Nanobody mutants against a DUF5678 domain-containing protein

The target was a DUF5678 domain-containing protein from a Euryarchaeota archaeon.

Target sequence: MMVNPSEALEAINRERVNQEWINKSLPSLRRKFGDRYIAVRARKVIDSDKDFEKLLARVRKLSDSGSVTIEYVTALEYLWLL

Starting nanobody, numbered sequentially along the chain: QVQLQESGGGLVQAGGSLRLSCKASGITGRISSWTWYRQAPGKERELVALITDDGVIVTVDSVKGRFTISRDNVQNTVYLEMNNLKPEDTAVYYCNAELDDILDDYWGQGTQVTVSS

Here is the predicted structure of the unmutated complex.
């Protein structure tokens, strides 16, 4: 079975949409999930954990796991200099 | 204020079926997603199935082909049709509803599902 370019583009777009939502929501995410890894799909935090490997193991058990974005959320708003 | 109430749990023999429902009341915004989670004794809570307002469905592999999530937007209700139940499906099942107001979500109190062999 051949993977067509349209399907590959859709997967890239889903990752971009997840990341855009995370960035837009970051102040709220810091309050609720600070210093945790979050798993995001379809504009929802579906899981979180302080331990990346535990979170990843759970995400891998989900259908369409390749469309889930895992991101670390620092509780500090900004730690680095411009 | 938003409140969620699960129903439909109970005791069933392996191979049997149950239909869980979760109804939201006191809605102040639109529900953007519904999720069923479950937690068995001594285990972490796990996602079972998720459905969004734009039709995205995510399920855990262990229930694929056996459980079906659906929603009724008129009734503000989510369902979990559980077929071919196995003892390992025994858990407390919780519904979660997330509203459009960013990260504003609500949980039900849970309903026990017990599958005997």
């Amino acid at each position: 079975m051949m993977v067509n370019p349209s399907e590959a583009l859709e997967a890239i777009n889903r990752e971009r949409v997840n990341q855009e939502w995370i960035n837009k929501s970051l102040p709220s995410l810091r309050r609720k999930f600070g210093d945790r890894y979050i798993a995001v799909r379809a504009r929802k935090v579906i899981d979180s954990d302080k331990d990346f490997e535990k979170l990843l193991a759970r995400v891998r058990k989900l259908s369409d796991s390749g469309s889930v974005t895992i991101e670390y959320v620092t509780a500090l708003e900004y730690l680095w200099l411009l | 204020q938003v409140q969620l109430q699960e129903s439909g749990g109970g005791l069933v023999q392996a191979g049997g079926s149950l239909r869980l429902s979760c109804k939201a009341s006191g809605i102040t915004g639109r529900i953007s997603s519904w999720t069923w989670y479950r937690q068995a004794p001594g285990k972490e809570r796990e996602l079972v199935a998720l459905i969004t307002d734009d039709g995205v469905i995510v399920t855990v592999d262990s229930v694929k082909g056996r459980f079906t999530i659906s929603r009724d937007n008129v009734q503000n209700t989510v369902y979990l049709e559980m077929n071919n139940l196995k003892p390992e499906d025994t858990a407390v099942y919780y519904c979660n509803a997330e509203l459009d107001d960013i990260l504003d979500d609500y949980w039900g109190q849970g309903t026990q599902v017990t599958v005997s062999s």

All structures and outcomes described here came from model predictions, and none was measured in an experiment.

Mutant 1. Leu50Phe/Val56Phe was made on the starting nanobody, which served as the template until a mutant outranked it. Both positions lay in CDR2, where Leu50 rested against the target's Lys44 and Val56 against its Ala42. What the pair produced was weaker predicted binding. The complex could not be modelled reliably, so the new contacts were unknown. Two aromatic rings may have been too bulky for this surface, but neither could be blamed individually.

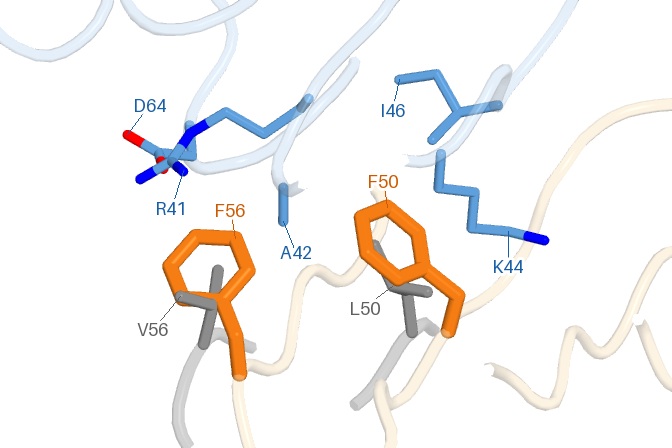
Leu50Phe/Val56Phe near target Arg41, Ala42, Lys44 and Ile46, with old side chains in gray, new ones in orange and target residues in blue. Dashes in these pictures mark polar contacts in a single prediction; a bond that most other predictions lack is treated as absent in the text.

Mutant 2. Glu98Gln/Leu103Ser altered CDR3, where Glu98 formed a salt bridge with the target's Lys44 and Leu103 lay against its helical residues Ser28 and Lys32. With these mutations, the binder was predicted to bind about as before, and the template was kept. Gln98 only grazed Lys44, and Ser103 found no lasting partner. Binder Val56 also left target Ala42, and binder Thr59 lost a hydrogen bond to target Ser63. Neither the salt bridge nor the leucine appeared essential in this background.

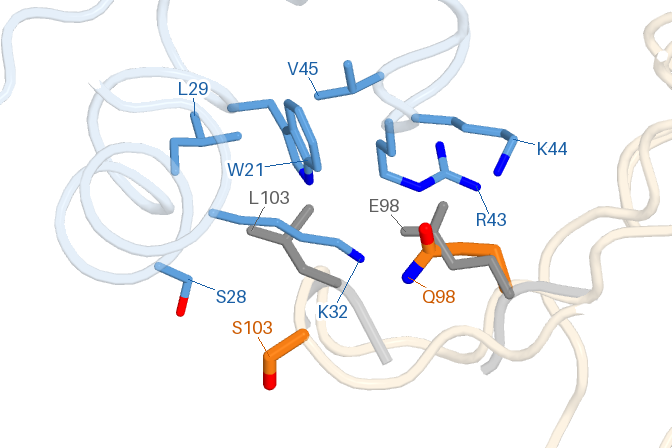
Glu98Gln/Leu103Ser with target residues including Ser28, Lys32 and Lys44.

Mutant 3. Val58Ala shortened a CDR2 side chain that sat against Leu62, in a loop of the target. The variant was predicted to associate far less readily than the template. No trustworthy binding arrangement emerged. Such a large cost for trimming a valine suggested that its hydrophobic contact with Leu62 helped anchor the binder.

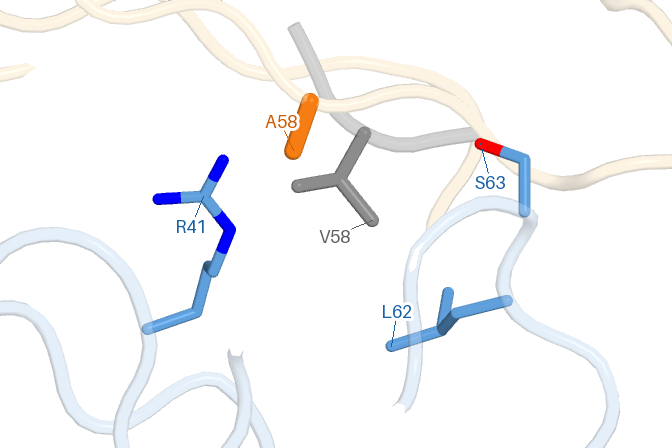
Val58Ala beside target Arg41, Leu62 and Ser63.

Mutant 4. Leu50Trp put the largest aromatic side chain in place of the CDR2 leucine that touched the target's Lys44. When the binder carried it, predicted affinity fell. Trp50 reached the target's strand residues Arg41, Lys44 and Ile46, and the binder shifted position. New hydrogen bonds ran from binder Thr35 to target Lys44 and from binder Asp61 to target Ser63. However, binder Val58 came away from target Leu62, and binder Glu44 lost both its salt bridge to target Arg58 and its proximity to the like-charged target Asp49. The ring probably won its broader contact by displacing the binder from a better fit.

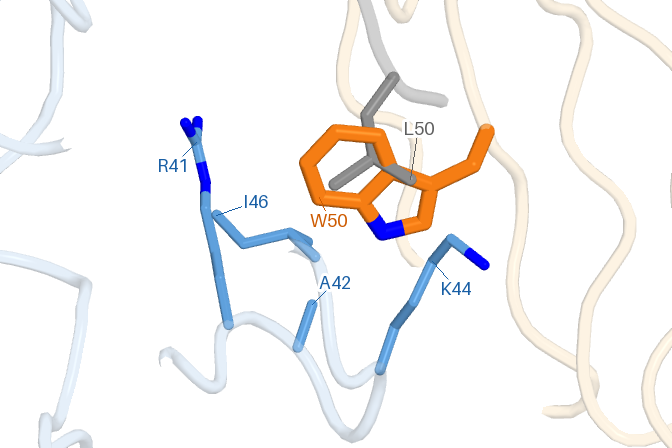
Leu50Trp with target Arg41, Ala42, Lys44 and Ile46.

Mutant 5. Leu50Glu/Asp53Pro replaced the leucine next to the target's Lys44 and a CDR2 aspartate that formed a salt bridge with its Arg43. Binding was expected to decrease relative to the template. Glu50 paired with target Arg41, which binder Val58 now also touched, while Pro53 only brushed Ala42. Binder Asp54 lost its own bridge to Arg43, binder Glu44 its bridge to target Arg58, and binder Val56 its contact with Ala42. The new ion pair apparently did not repay these losses. Proline may also have distorted the loop, although the two mutations were not separated.

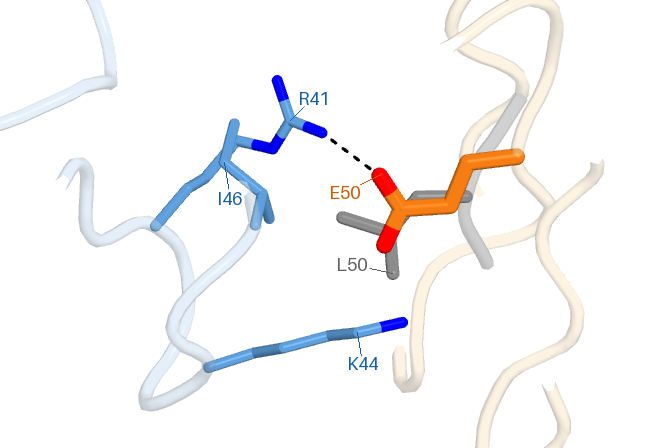
Leu50Glu with target Arg41, Lys44 and Ile46.

Mutant 6. Val56Ala trimmed the CDR2 valine that lay against Ala42 in a target loop. For the binder carrying it, association was predicted to be less favorable than for the template. Ala56 no longer held that contact and made only a glancing approach to target Arg41. A lone methyl group was probably too short to fill the space.

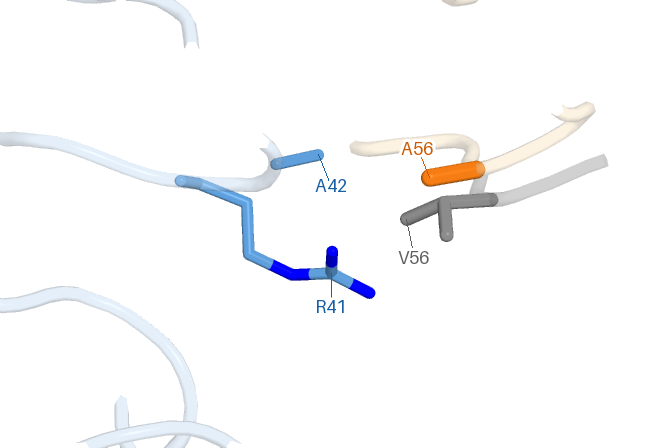
Val56Ala beside target Arg41 and Ala42.

Mutant 7. Ile57Ser/Val58Tyr changed neighboring CDR2 residues: Ile57 skimmed the target's Ser63, and Val58 contacted its Leu62. What this combination produced was much weaker predicted binding. The model could not place the binder with confidence. Together with Val58Ala, the result suggested that position 58 needed a side chain of about valine's size, though the loss of Ile57 could also have contributed.

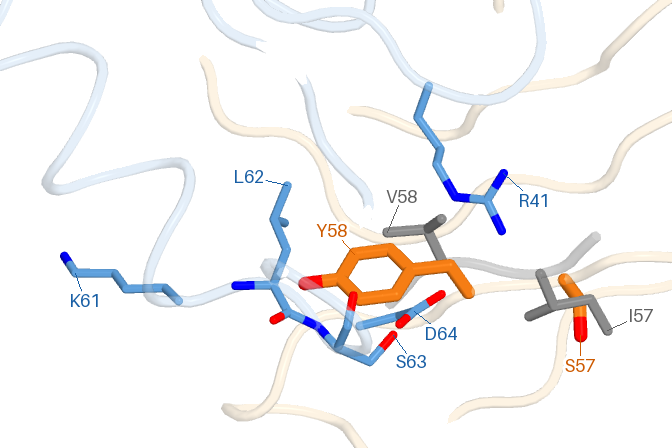
Ile57Ser/Val58Tyr laid onto the template's pose, with target residues including Arg41, Leu62 and Ser63.

Mutant 8. Val56Ile/Ile57Gly lengthened the residue touching the target's Ala42 and removed the side chain that lightly met its Ser63. So changed, the binder was predicted to bind far less readily. No dependable complex was obtained. Glycine may have loosened this stretch of CDR2, or isoleucine may have crowded Ala42. Both mutants that replaced Ile57 fared very poorly, but each also carried another mutation.

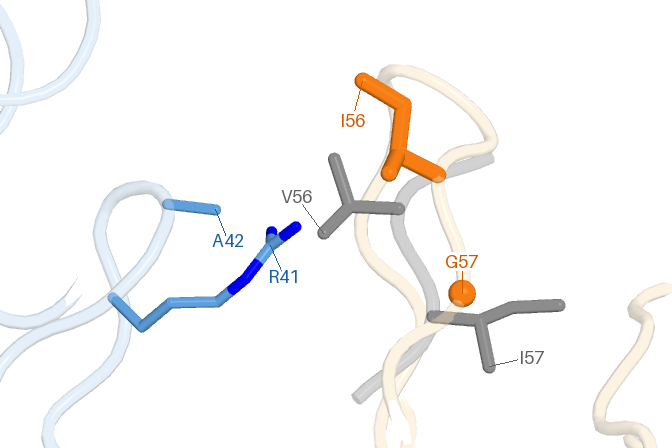
Val56Ile/Ile57Gly near target Arg41 and Ala42.

Mutant 9. Thr35Asp introduced a negative charge at a CDR1 position that had only marginal contact with the target's Lys44. The variant was predicted to associate much less readily than the template. Its placement on the target was uncertain, so contacts could not explain the result. An acid near a lysine might seem attractive, but a partly buried carboxylate pays heavily for shedding water, and aspartate suits a beta strand less well than threonine does.

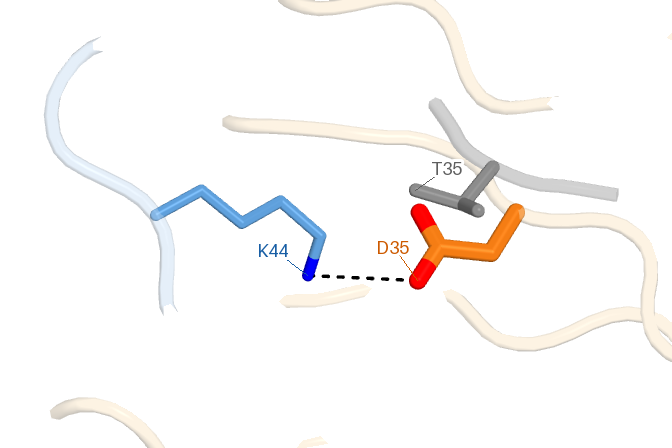
Thr35Asp beside target Lys44.

Mutant 10. Ser33Asp/Val56Ala replaced a CDR1 serine resting against the target's Lys44, along with the valine at its Ala42. With both in the binder, predicted affinity dropped. Asp33 stayed against Lys44 without forming a salt bridge, and Ala56 again only grazed target Arg41. Binder Val58 gained contact with Arg41, while binder Asp54 lost its bridge to target Arg43. Val56Ala alone had fared similarly, so the added charge offered no evident rescue.

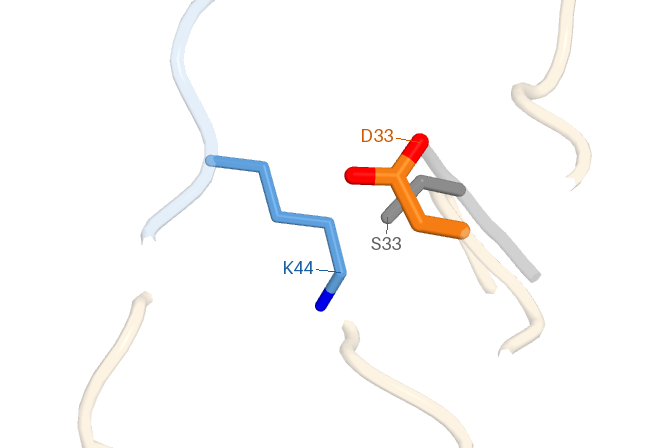
Ser33Asp beside target Lys44.

Mutant 11. Asp105Gly removed a CDR3 side chain that formed a salt bridge with the target's Lys32. Binding was expected to stay roughly level with the template, which was retained. Gly105 made no persistent contact, but binder Asp104 moved against Lys32 and binder Tyr37 against target Ile46. The binder's Asp54 bridge to Arg43, its Val56 contact with Ala42 and a Thr59 hydrogen bond to Ser63 were lost. The Asp105 bridge seemed dispensable, perhaps because a neighbor could partly stand in for it.

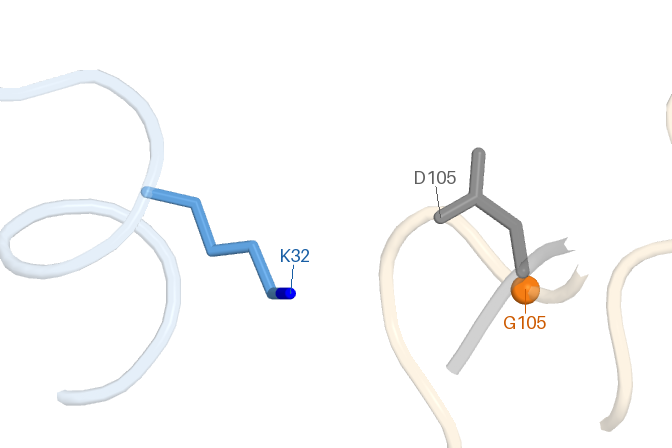
Asp105Gly beside target Lys32.

Mutant 12. Ser32Trp/Asn96Tyr placed aromatic residues at two little-used positions. Ser32 in CDR1 had no consistent contact with the target, and Asn96 in CDR3 scarcely reached its Lys44. For the binder carrying both, predicted association was favored over the template, and this mutant became the new template. Trp32 lay against target Arg43 and hydrogen-bonded to the backbone of Ala42 and Arg43, while Tyr96 hydrogen-bonded to target Lys32. Binder Glu98 gained a salt bridge to that lysine, binder Ile102 settled against it, and binder Leu50 reached target Ile46. Binder Glu44 moved away from target Asp49 and Arg58, and a hydrogen bond from binder Thr59 to target Ser63 disappeared. Both rings offered reach and a polar group, which probably let them extend the interface while the main hydrophobic contacts stayed in place. This mutant alone could not divide the credit between them.

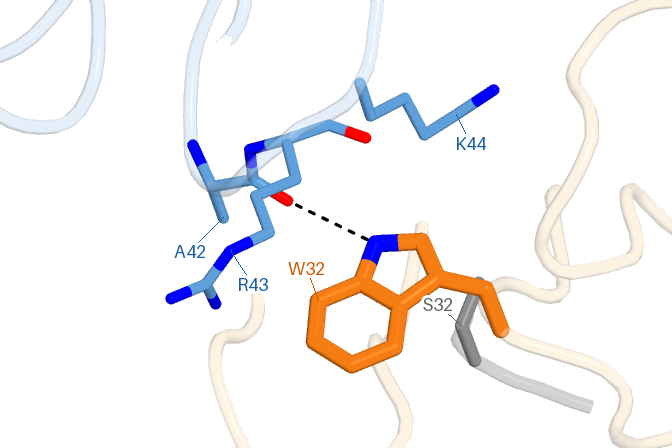
Ser32Trp with target Ala42, Arg43 and Lys44.

Mutant 13. Val56Thr exchanged a methyl group for a hydroxyl on the CDR2 residue that, in the new template, touched the target's Arg41 and Ala42. What it produced was tighter predicted binding, and it was carried forward into the template. Thr56 kept the same partners, and binder Val60 gained contact with target Lys61. Threonine preserved the branched shape that alanine had lacked, and its polarity may have suited a site next to an arginine. No new hydrogen bond appeared, however, so the contacts explained the gain only in part.

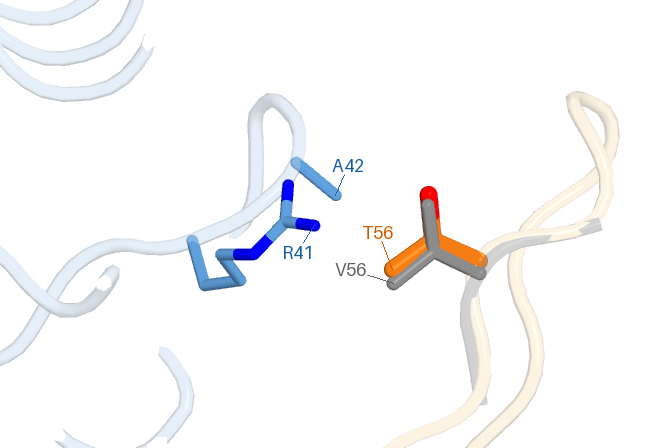
Val56Thr beside target Arg41 and Ala42.

Mutant 14. Trp32Thr removed the CDR1 ring that lay against the target's Arg43 and bonded to the backbone of its Ala42 and Arg43. With threonine there, the binder was predicted to bind less readily. Thr32 hydrogen-bonded to target Lys44 instead, and binder Leu50 lost its contact with that lysine. Since Tyr96 remained, this comparison supported a contribution from the tryptophan itself, probably through its broad face and its reach to the loop backbone.

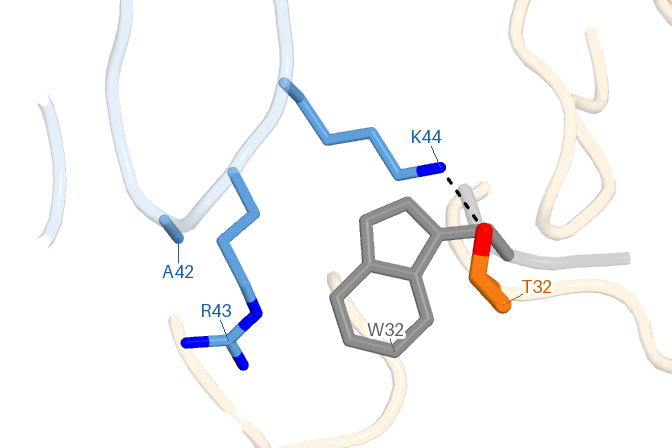
Trp32Thr with target Ala42, Arg43 and Lys44.

Mutant 15. Ile102Ser changed a CDR3 residue that nestled among the target's helical residues Trp21, Ser28, Leu29 and Lys32, with its backbone hydrogen-bonded to Lys32. The variant was predicted to associate far less readily than the template. Ser102 kept no stable contact, and the binder's Tyr96, Glu98 and Leu103 all lost their hold on Lys32. Binder Asp100 found a salt bridge with target Arg43 and Leu103 moved onto Trp21, without making up the loss. Isoleucine probably served as a hydrophobic anchor that positioned the surrounding loop.

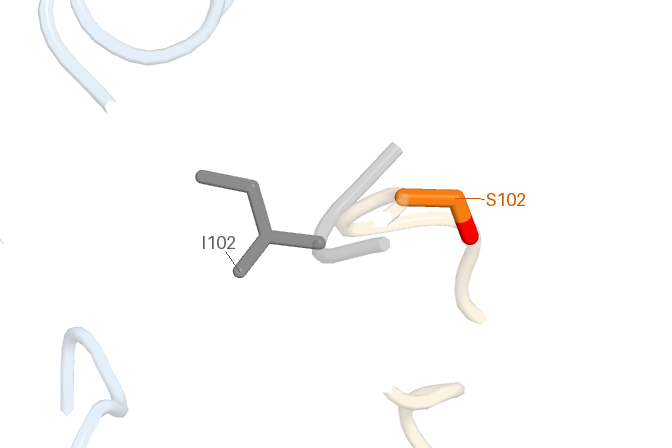
Ile102Ser, with the template laid onto the mutant's pose and no target residue close enough to be drawn.

Mutant 16. Ser33Asp/Thr52Ser altered the CDR1 serine against the target's Lys44 and a CDR2 threonine at the fringe of its Ala42. When the binder carried this pair, predicted affinity fell sharply. The modelled complex was too uncertain to interpret. The new charge was the more drastic change and may have been poorly accommodated beside Trp32, but a role for Thr52Ser could not be excluded.

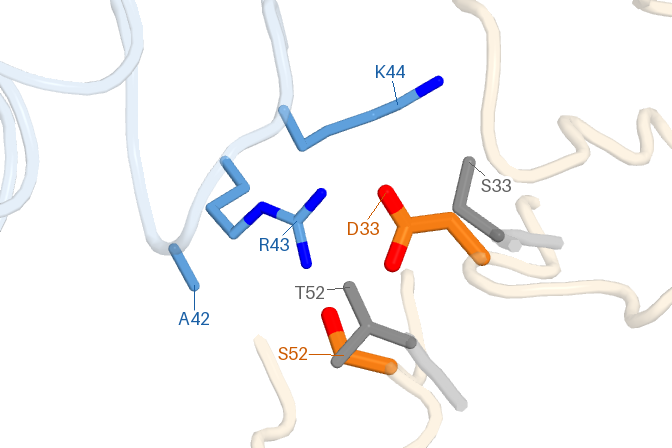
Ser33Asp/Thr52Ser near target Ala42, Arg43 and Lys44.

Mutant 17. Val58Ala was tried again on the current template, where the valine still contacted the target's Leu62. Binding was expected to decrease greatly relative to the template. Ala58 left Leu62 and only brushed target Arg41 and Ser63. The backbone of binder Ile57 gained a hydrogen bond to Arg41, while binder Ile102 lost its close fit against target Lys32. A large penalty in both backgrounds strengthened the inference that Val58 was an anchor.

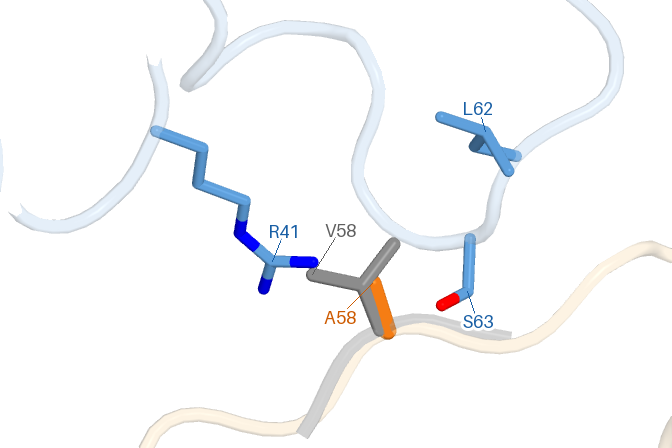
Val58Ala on the later template, beside target Arg41, Leu62 and Ser63.

Mutant 18. Trp32Thr/Ser33Asp replaced adjacent CDR1 residues, the tryptophan at the target's Ala42 and Arg43 and the serine at its Lys44. For this binder, predicted association was strongly disfavored relative to the template. No convincing bound arrangement was found. Trp32Thr alone had cost less, which suggested that Asp33 added a penalty here, perhaps because its charge was not repaid by a well-placed ion pair.

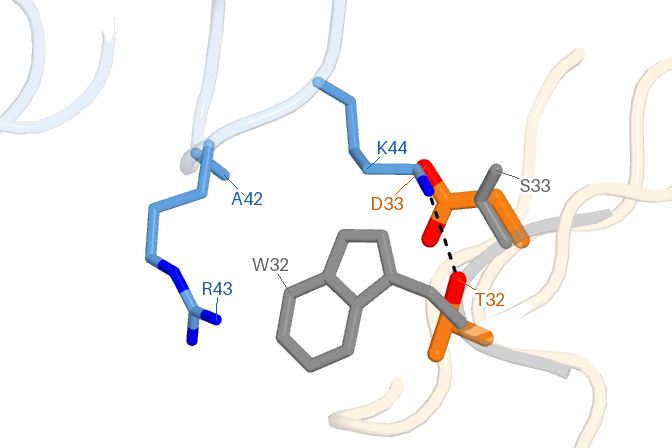
Trp32Thr/Ser33Asp near target Ala42, Arg43 and Lys44.

The best design overall was mutant 13, which carried Ser32Trp/Val56Thr/Asn96Tyr. It was predicted to bind far better than the starting nanobody, with moderate confidence in the modelled interface.

Final sequence: QVQLQESGGGLVQAGGSLRLSCKASGITGRIWSWTWYRQAPGKERELVALITDDGTIVTVDSVKGRFTISRDNVQNTVYLEMNNLKPEDTAVYYCYAELDDILDDYWGQGTQVTVSS

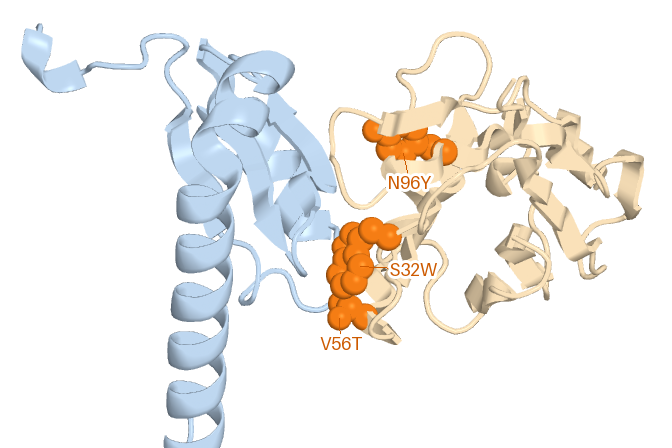
The whole final complex, with the target in pale blue, the binder in pale orange and the Ser32Trp/Val56Thr/Asn96Tyr side chains as orange spheres.

The predictions favored a binder with two aliphatic anchors: Val58 against the target's Leu62, and Ile102 among its Trp21, Ser28, Leu29 and Lys32. Shrinking either was very costly. Next to the first, the binder's Thr59 and Asp61 made backbone hydrogen bonds with target Ser63 and Lys61. Near the second, binder Tyr96 hydrogen-bonded to target Lys32, although its contribution was never isolated.

Along the target's stretch from Arg41 to Ile46, the predictions favored tryptophan at binder position 32 to cover Arg43 and bond to the loop backbone. They also favored a small, branched residue at 56, with threonine preferred to valine, along with leucine at 50 and the uncharged Ser33 and Thr35 near target Lys44.

The changes to avoid were aromatic bulk at binder position 50, alanine at 56 or 58 and, less certainly, aromatic residues at 56 or 58 and replacement of Ile57. Although the site was rich in lysine and arginine, no mutant that added an acid at binder position 33, 35 or 50 improved predicted binding, and the starting salt bridges from Glu98 and Asp105 could each be given up at little cost. Close-fitting shape and well-placed hydrogen bonds appeared to matter more to this target than additional opposite charge.